# Side-chain chemistry at the interface between a minibinder and a Bacillaceae ATPase

A surface that mixes charged and hydrophobic groups poses a chemical dilemma: a binder must cover the nonpolar side chains without stripping water from charges it cannot pair. The helical site on this Bacillaceae ATPase was such a surface, with aromatic rings and a methionine set among histidines and carboxylates. All structures and effects on binding described here came from a predictive model, not from laboratory measurement.

Target sequence: MNPEEQNRLARKVTDEIYEAYPYLWEKFGQNGRERTEEDNHHHLDHLQAAYEMDSVHFFLDYTSWLNNVLTSRQVPTALIIDNFERLIRLLEAMEVDDKEQKEHYIEYLQQALQHLDILTER

Starting minibinder, 91 residues: SEARRRAEERIRIGVIEAFARFPERDRERAERTARRLLDLIERGEGRPIEELLEAFEREAIALAREAGPEMLRRARRYLKSVRWRVEVELQ

Backbone model:
Amino acid sequence: MNPEEQNRLARKVTDEIYEAYPYLWEKFGQNGRERTEEDNHHHLDHLQAAYEMDSVHFFLDYTSWLNNVLTSRQVPTALIIDNFERLIRLLEAMEVDDKEQKEHYIEYLQQALQHLDILTER
Amino acid sequence: SEARRRAEERIRIGVIEAFARFPERDRERAERTARRLLDLIERGEGRPIEELLEAFEREAIALAREAGPEMLRRARRYLKSVRWRVEVELQ
């Protein structure tokens, strides 16, 4: 995705998360919101790398690694799942220059969600 | 140090993955370079993680630059991912 498209998506998903969970403003404030937006840039950067490599396994490895890091810091897998689900919906509604890239991002996110569901079922 | 071990593993995976993706004409050089870096990481007890990461980045960029602008762009993006994930592990 070009930088402008990525910035819009990261901001939109972050706004959605903070509207859905008002207690995040009370608990973490503007600093927490900025971190969430930054995290979504990392997700999109890794989707870009996976696309360039033509490797969904790169994104699945990132997802597994991310889940391990965040759960070890008391951030539940459910918040990662919610974030990725929102990215899918927003991508589906979003007009982008590279439609093939968008379709691959959605597929990578869907596979990552399946992967996370398997991890949390056990 | 558990954090150092995880950072070393991230760099090791990065080396294996990055140098495996070079085109056939560069494959022998990529494999030799990867082996040198893996040996350095294995013997790197006492070296700062930053030195191991910089050595990896330097070698990958040099080979990617010779392979062409597309490989250089892909290498820079991949190396940015490895560096950030290493930094997270060291927090």

The binder met the site through helices 1 and 4. Each variant was made from, and compared with, the best design so far, called the parent. Edits always refer to binder residues.

## E17→D and V88→R

With E17→D in helix 1 and V88→R in helix 4, predicted binding was much weaker. E17 had only grazed target F58, whereas V88 had rested against target W65 and V69. A charge plausibly suited that nonpolar patch poorly, but no reliable complex emerged to separate the edits.

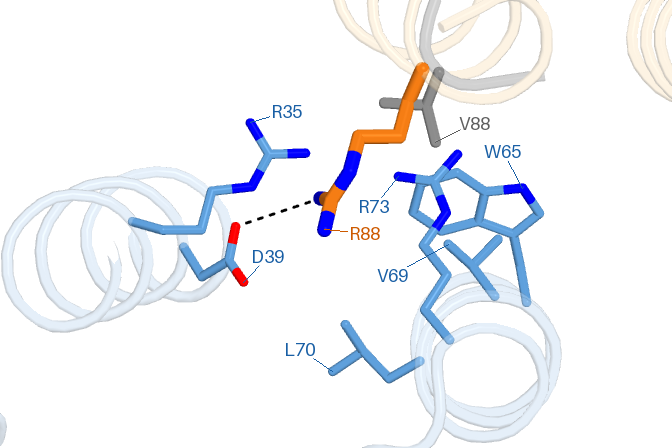
V88→R is shown with the old side chain gray, the new one orange and target residues, including W65, V69 and R73, blue. These views use one predicted model apiece and draw its polar contacts as dashes; the discussion ignores those that don't recur across predictions.

## S81→H and R85→K

Combining S81→H and R85→K in helix 4 had a strongly negative predicted effect. S81 had hydrogen-bonded to target H46, while R85 had paired with target D61 and lain against W65. The variant could not be placed with confidence, so crowding by histidine and the loss of arginine's flat guanidinium group remained conjectures.

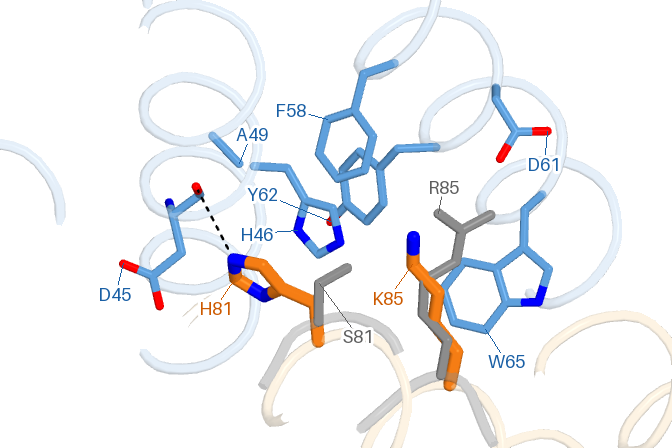
S81→H and R85→K are shown near target H46, D61 and W65.

## R74→A and S81→A

Computed binding went down with R74→A and S81→A in helix 4. A74 scarcely reached target E52, against which the arginine had lain, and A81 still touched target H46 but lacked serine's hydrogen bond. The short side chains may have covered too little surface, although binder R85 gained contact with target Y62.

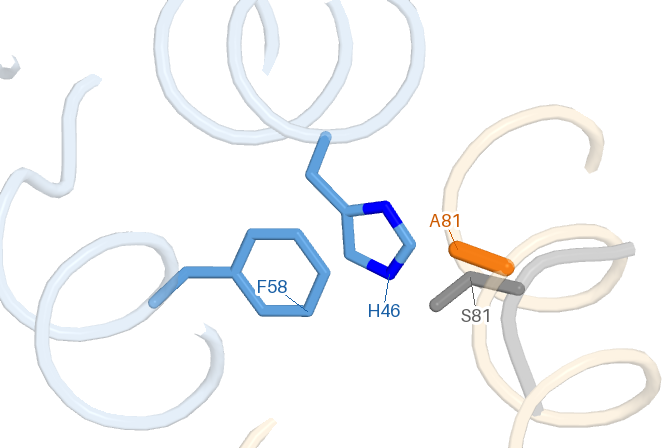
S81→A is shown beside target H46 and F58.

## G14→V and W84→Y

G14→V in helix 1 and W84→Y in helix 4 were predicted to diminish binding. Position 14 made no steady contact either way. Y84 kept tryptophan's packing against target H42, H46 and W65, but lost Y62 and the hydrogen bond to H42, suggesting that the smaller ring spanned this aromatic cluster less well.

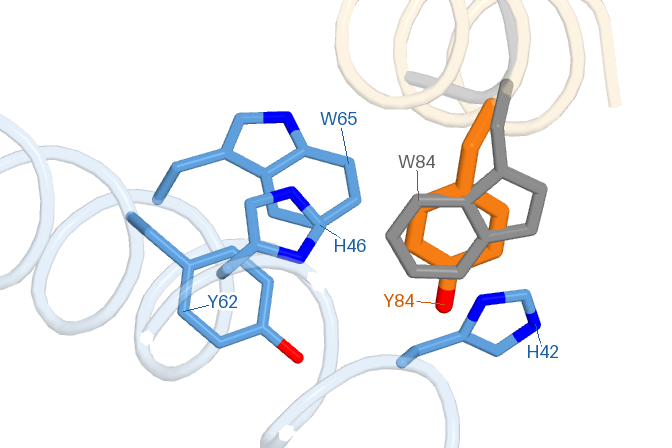
W84→Y is shown among target H42, H46, Y62 and W65.

## R10→Q and E17→R

R10→Q and E17→R, both in helix 1, were predicted to boost binding, and this variant replaced the starting design as parent. Position 10 exchanged its salt bridge to target D61 for contact with W65. R17 took over that bridge and lay along target H57 and F58, while binder I13 also met D61. Replacing an acid with a base near this carboxylate plausibly helped offset the loss of binder R85's salt bridge and the hydrogen bonds from S81 and W84, though neither edit was tested alone.

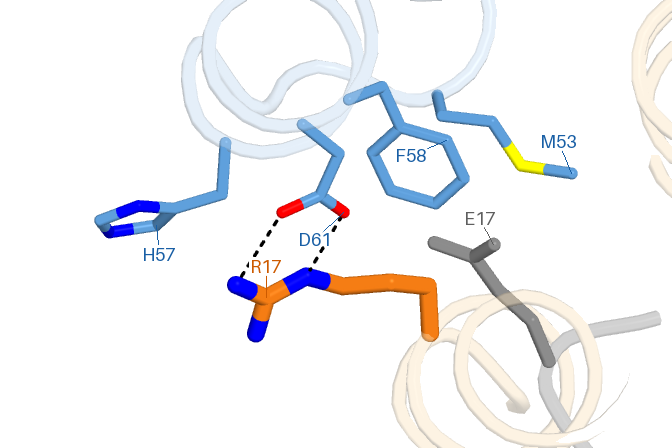
E17→R is shown with target H57, F58 and D61.

## R17→L and R21→Y

After R17→L and R21→Y in helix 1, computed binding fell sharply. L17 still touched target F58 and D61 but could form no salt bridge. Y21 hydrogen-bonded to target S55, whereas the arginine had bonded to the backbone of M53 and D54. Leucine beside a carboxylate was a likely liability, even though binder R85 regained its bridge to target D61.

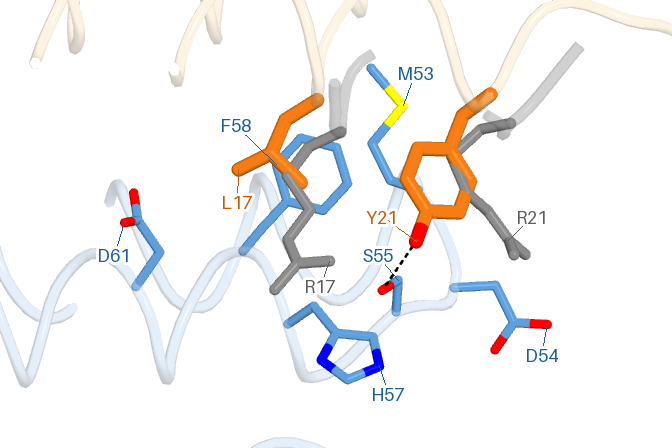
R17→L and R21→Y are shown near target M53, S55, F58 and D61.

## R73→H and W84→D

The predicted effect of R73→H and W84→D in helix 4 was strongly negative. Binder position 73 lost its salt bridge to target E52, position 84 no longer touched target H42, H46 or W65, and the binder adopted a different pose. A small, charged aspartate was probably a poor substitute for an indole among aromatic rings.

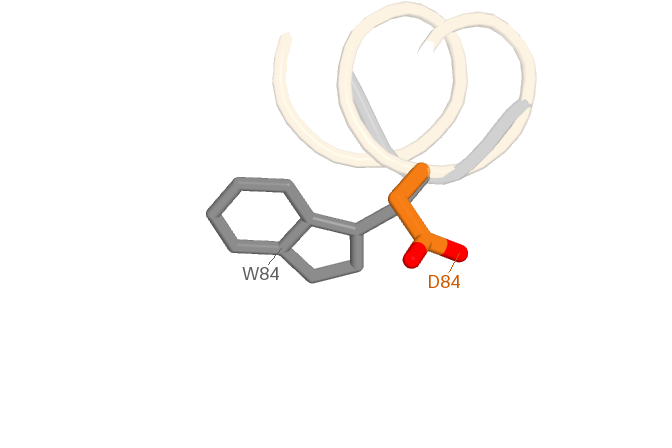
W84→D is shown with the parent binder laid onto the new pose and no target residue close enough to draw.

## Y78→M and Q91→D

Predicted binding was weaker with Y78→M in helix 4 and Q91→D at the C-terminus. M78 touched target M53 and F58 as tyrosine had, and position 91 lost only a marginal contact with target R73. Binder M71 and R74, however, lost contact with target M53, hinting at looser packing nearby.

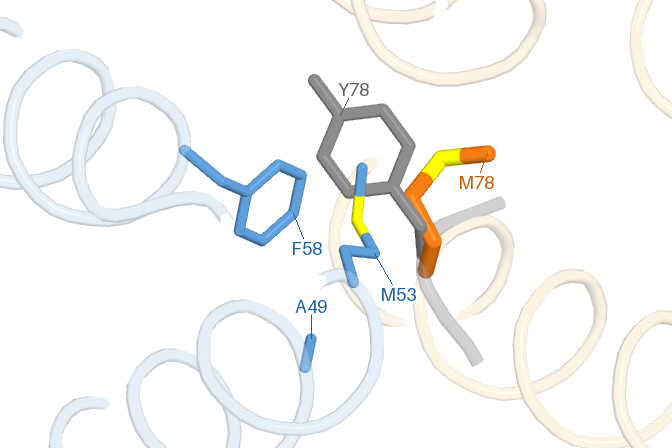
Y78→M is shown beside target A49, M53 and F58.

## A75→F and R85→F

Introducing A75→F and R85→F into helix 4 sent computed binding steeply down. A75 had just brushed target M53, and in this parent R85 hydrogen-bonded to target H46 while lying against W65. Phenylalanine could not supply that bond and may have been too bulky at position 75, but there was no dependable structure to check.

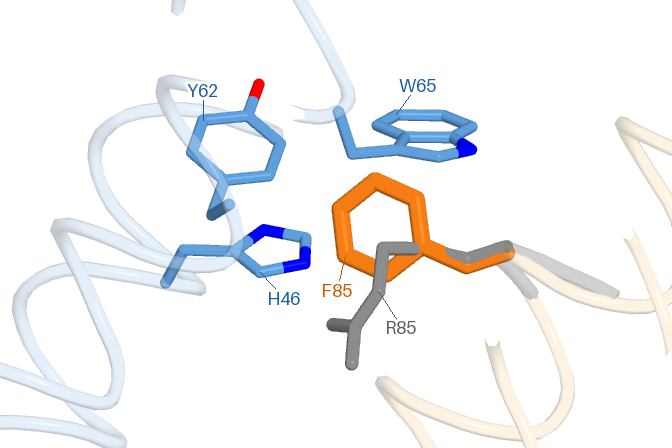
R85→F is shown near target H46, Y62 and W65, with the variant laid onto the parent's pose.

## G14→P and E70→A

G14→P in helix 1 and E70→A in helix 4 were predicted to diminish binding greatly. Neither position touched the target steadily before or after, so direct contacts did not explain the result. Proline may have distorted helix 1, indirectly costing the contacts that helix 4 lost with target M53 and A49.

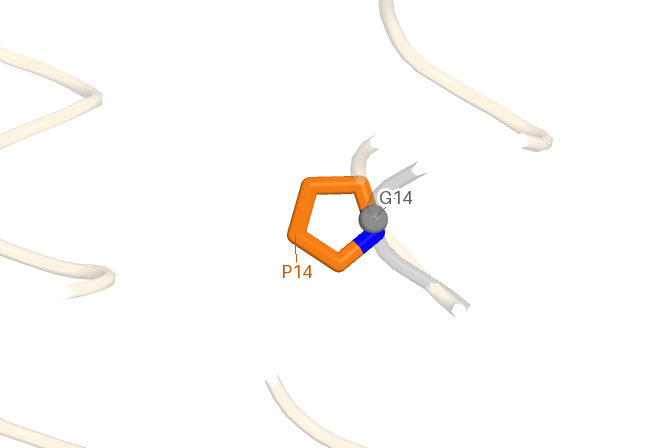
G14→P is shown with no target residue near enough to draw.

## R21→A and A75→V

Computed binding went up with R21→A in helix 1 and A75→V in helix 4, and both edits were carried forward. A21 gave up arginine's hydrogen bonds to the target backbone and only skimmed M53 and F58, while V75, like alanine, hardly met target M53. Contacts were also lost elsewhere, leaving the gain unexplained, although sparing a long, charged side chain the cost of ordering and desolvation may have contributed.

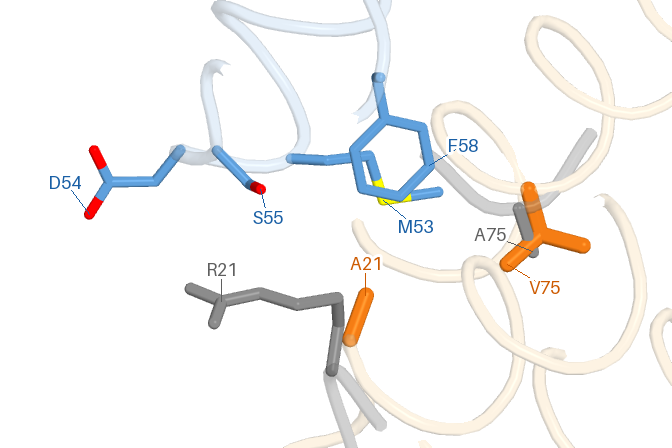
R21→A and A75→V are shown with target M53, D54, S55 and F58.

## Q10→M and A21→L

Q10→M and A21→L in helix 1 made predicted binding far weaker. M10 retained the contact with target W65, and L21 settled against target M53. Although helix 4 gained contacts, binder I13 lost target D61, and binder R17 lost target H57 and F58. The larger residue at position 21 may have displaced helix 1.

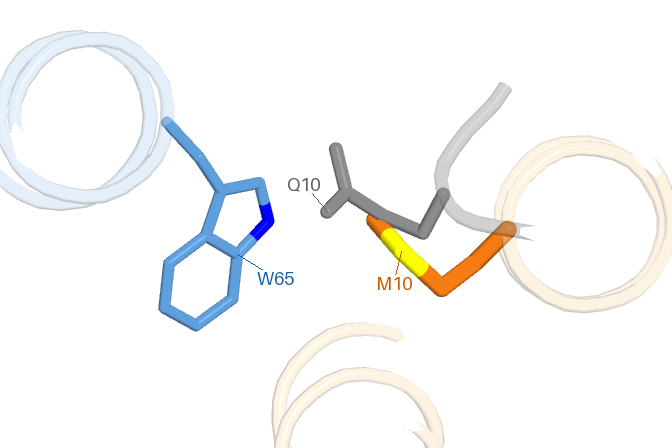
Q10→M is shown beside target W65.

## Q10→M and R85→Y

Pairing Q10→M in helix 1 with R85→Y in helix 4 had a large negative predicted effect. Both original residues had touched target W65, R85 had also bonded to target H46, and the variant's placement was uncertain. Every replacement of R85 had now fared badly, suggesting a need for arginine, though each came with another edit.

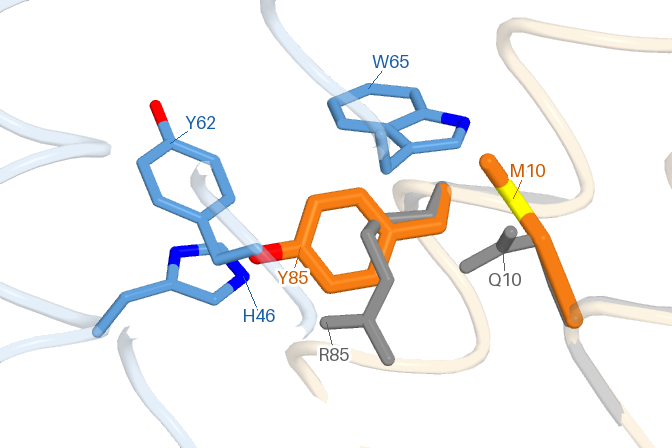
Q10→M and R85→Y are shown near target H46, Y62 and W65, with the variant laid onto the parent's pose.

## Q10→F and V88→Y

With Q10→F in helix 1 and V88→Y in helix 4, computed binding dropped a long way. Q10 and V88 had both leaned on target W65. Added rings may have overcrowded that tryptophan, but the model offered no trustworthy arrangement of the chains.

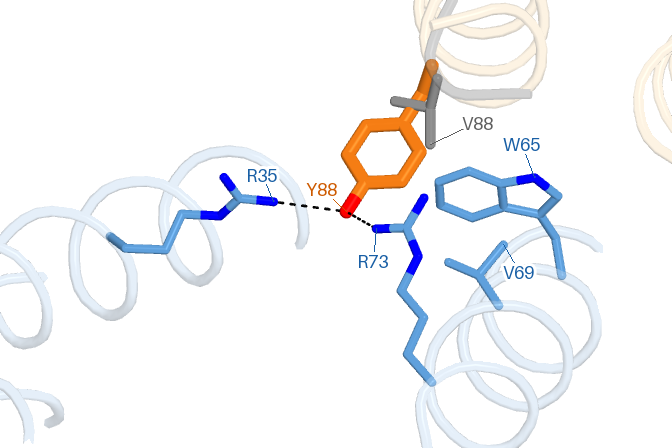
V88→Y is shown among target R35, W65, V69 and R73.

## R74→P and S81→L

R74→P and S81→L in helix 4 had a positive predicted effect, and the variant became the parent. P74 stayed against target E52 and M53 without arginine's hydrogen bond to the E52 backbone. L81 reached target D45 as well as H46, which serine had touched. Binder A21 gained packing on target M53 and F58, and binder W84 on target Y62, although binder R73 lost its salt bridge. Leucine plausibly filled more space, and proline may have been tolerated because it sat early in the helix; their contributions were not separated.

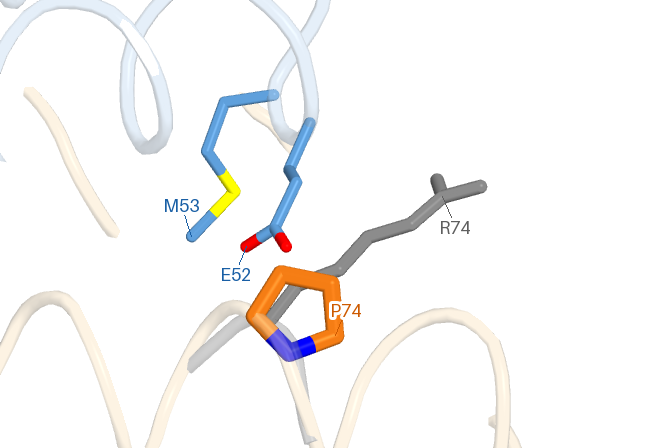
R74→P is shown beside target E52 and M53.

## R73→V and R77→E

Predicted binding was much weaker after R73→V and R77→E in helix 4. Binder R73 had no steady contact left, but R77 had formed a salt bridge with target E52. Repulsion between glutamates was the likeliest cause, though no reliable binding geometry was obtained.

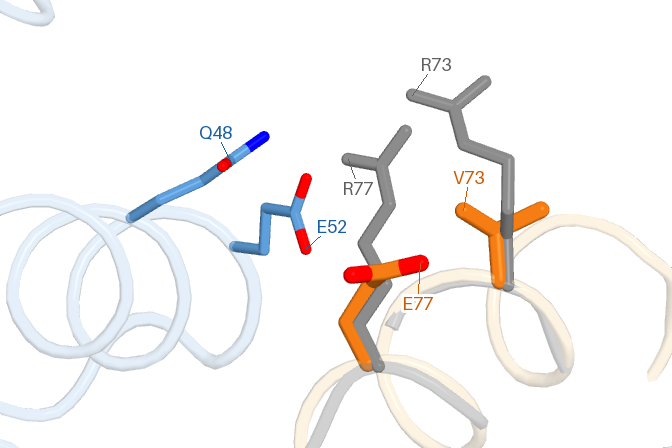
R73→V and R77→E are shown near target Q48 and E52, with the variant laid onto the parent's pose.

## Q10→F and A18→Q

Q10→F and A18→Q in helix 1 were predicted to diminish binding. F10 touched target W65 as glutamine had, while Q18 grazed target F58, like alanine, and also M53. Binder A21 lost its packing on target M53, and binder W84 on target Y62, suggesting that the added bulk disturbed the fit.

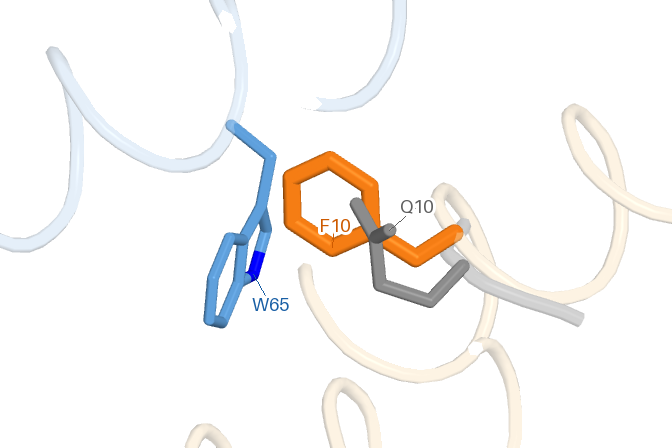
Q10→F is shown beside target W65.

## What the predictions favored

The best design carried R10→Q, E17→R, R21→A, R74→P, A75→V and S81→L, and its predicted binding was far stronger than that of the start, with a confidently modelled interface.

Final sequence: SEARRRAEEQIRIGVIRAFAAFPERDRERAERTARRLLDLIERGEGRPIEELLEAFEREAIALAREAGPEMLRPVRRYLKLVRWRVEVELQ

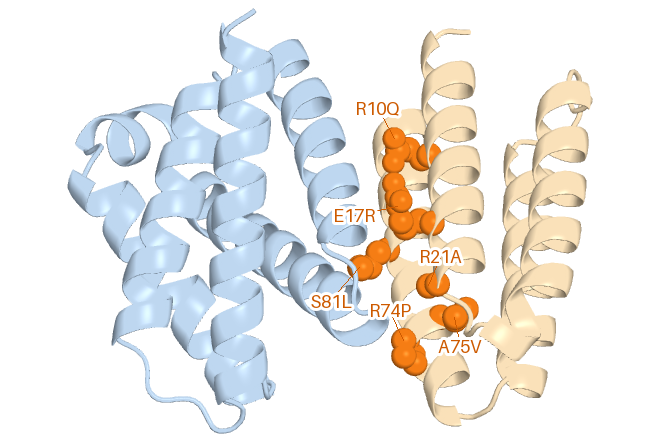
The final complex is shown with the target pale blue, the binder pale orange and side chains differing from the start as orange spheres.

The predictions favored arginines at binder positions 17 and 77, opposite target D61 and E52. At the target's aromatic cluster they favored a broad tryptophan at binder position 84, an arginine at 85 bonding to target H46, and a compact valine at 88, with binder Q10 and E89 also meeting target W65. Binder A21, P74, V75 and Y78 gave largely nonpolar cover to the patch formed by target M53 and F58, and binder L81 lay over target D45 and H46.

They disfavored acids at binder positions 77 and 84, replacement of R17 or R85, bulkier residues at 21 and 88, methionine or phenylalanine at 10, and valine or proline at 14. Because every variant carried paired edits, these preferences for individual positions remained inferences.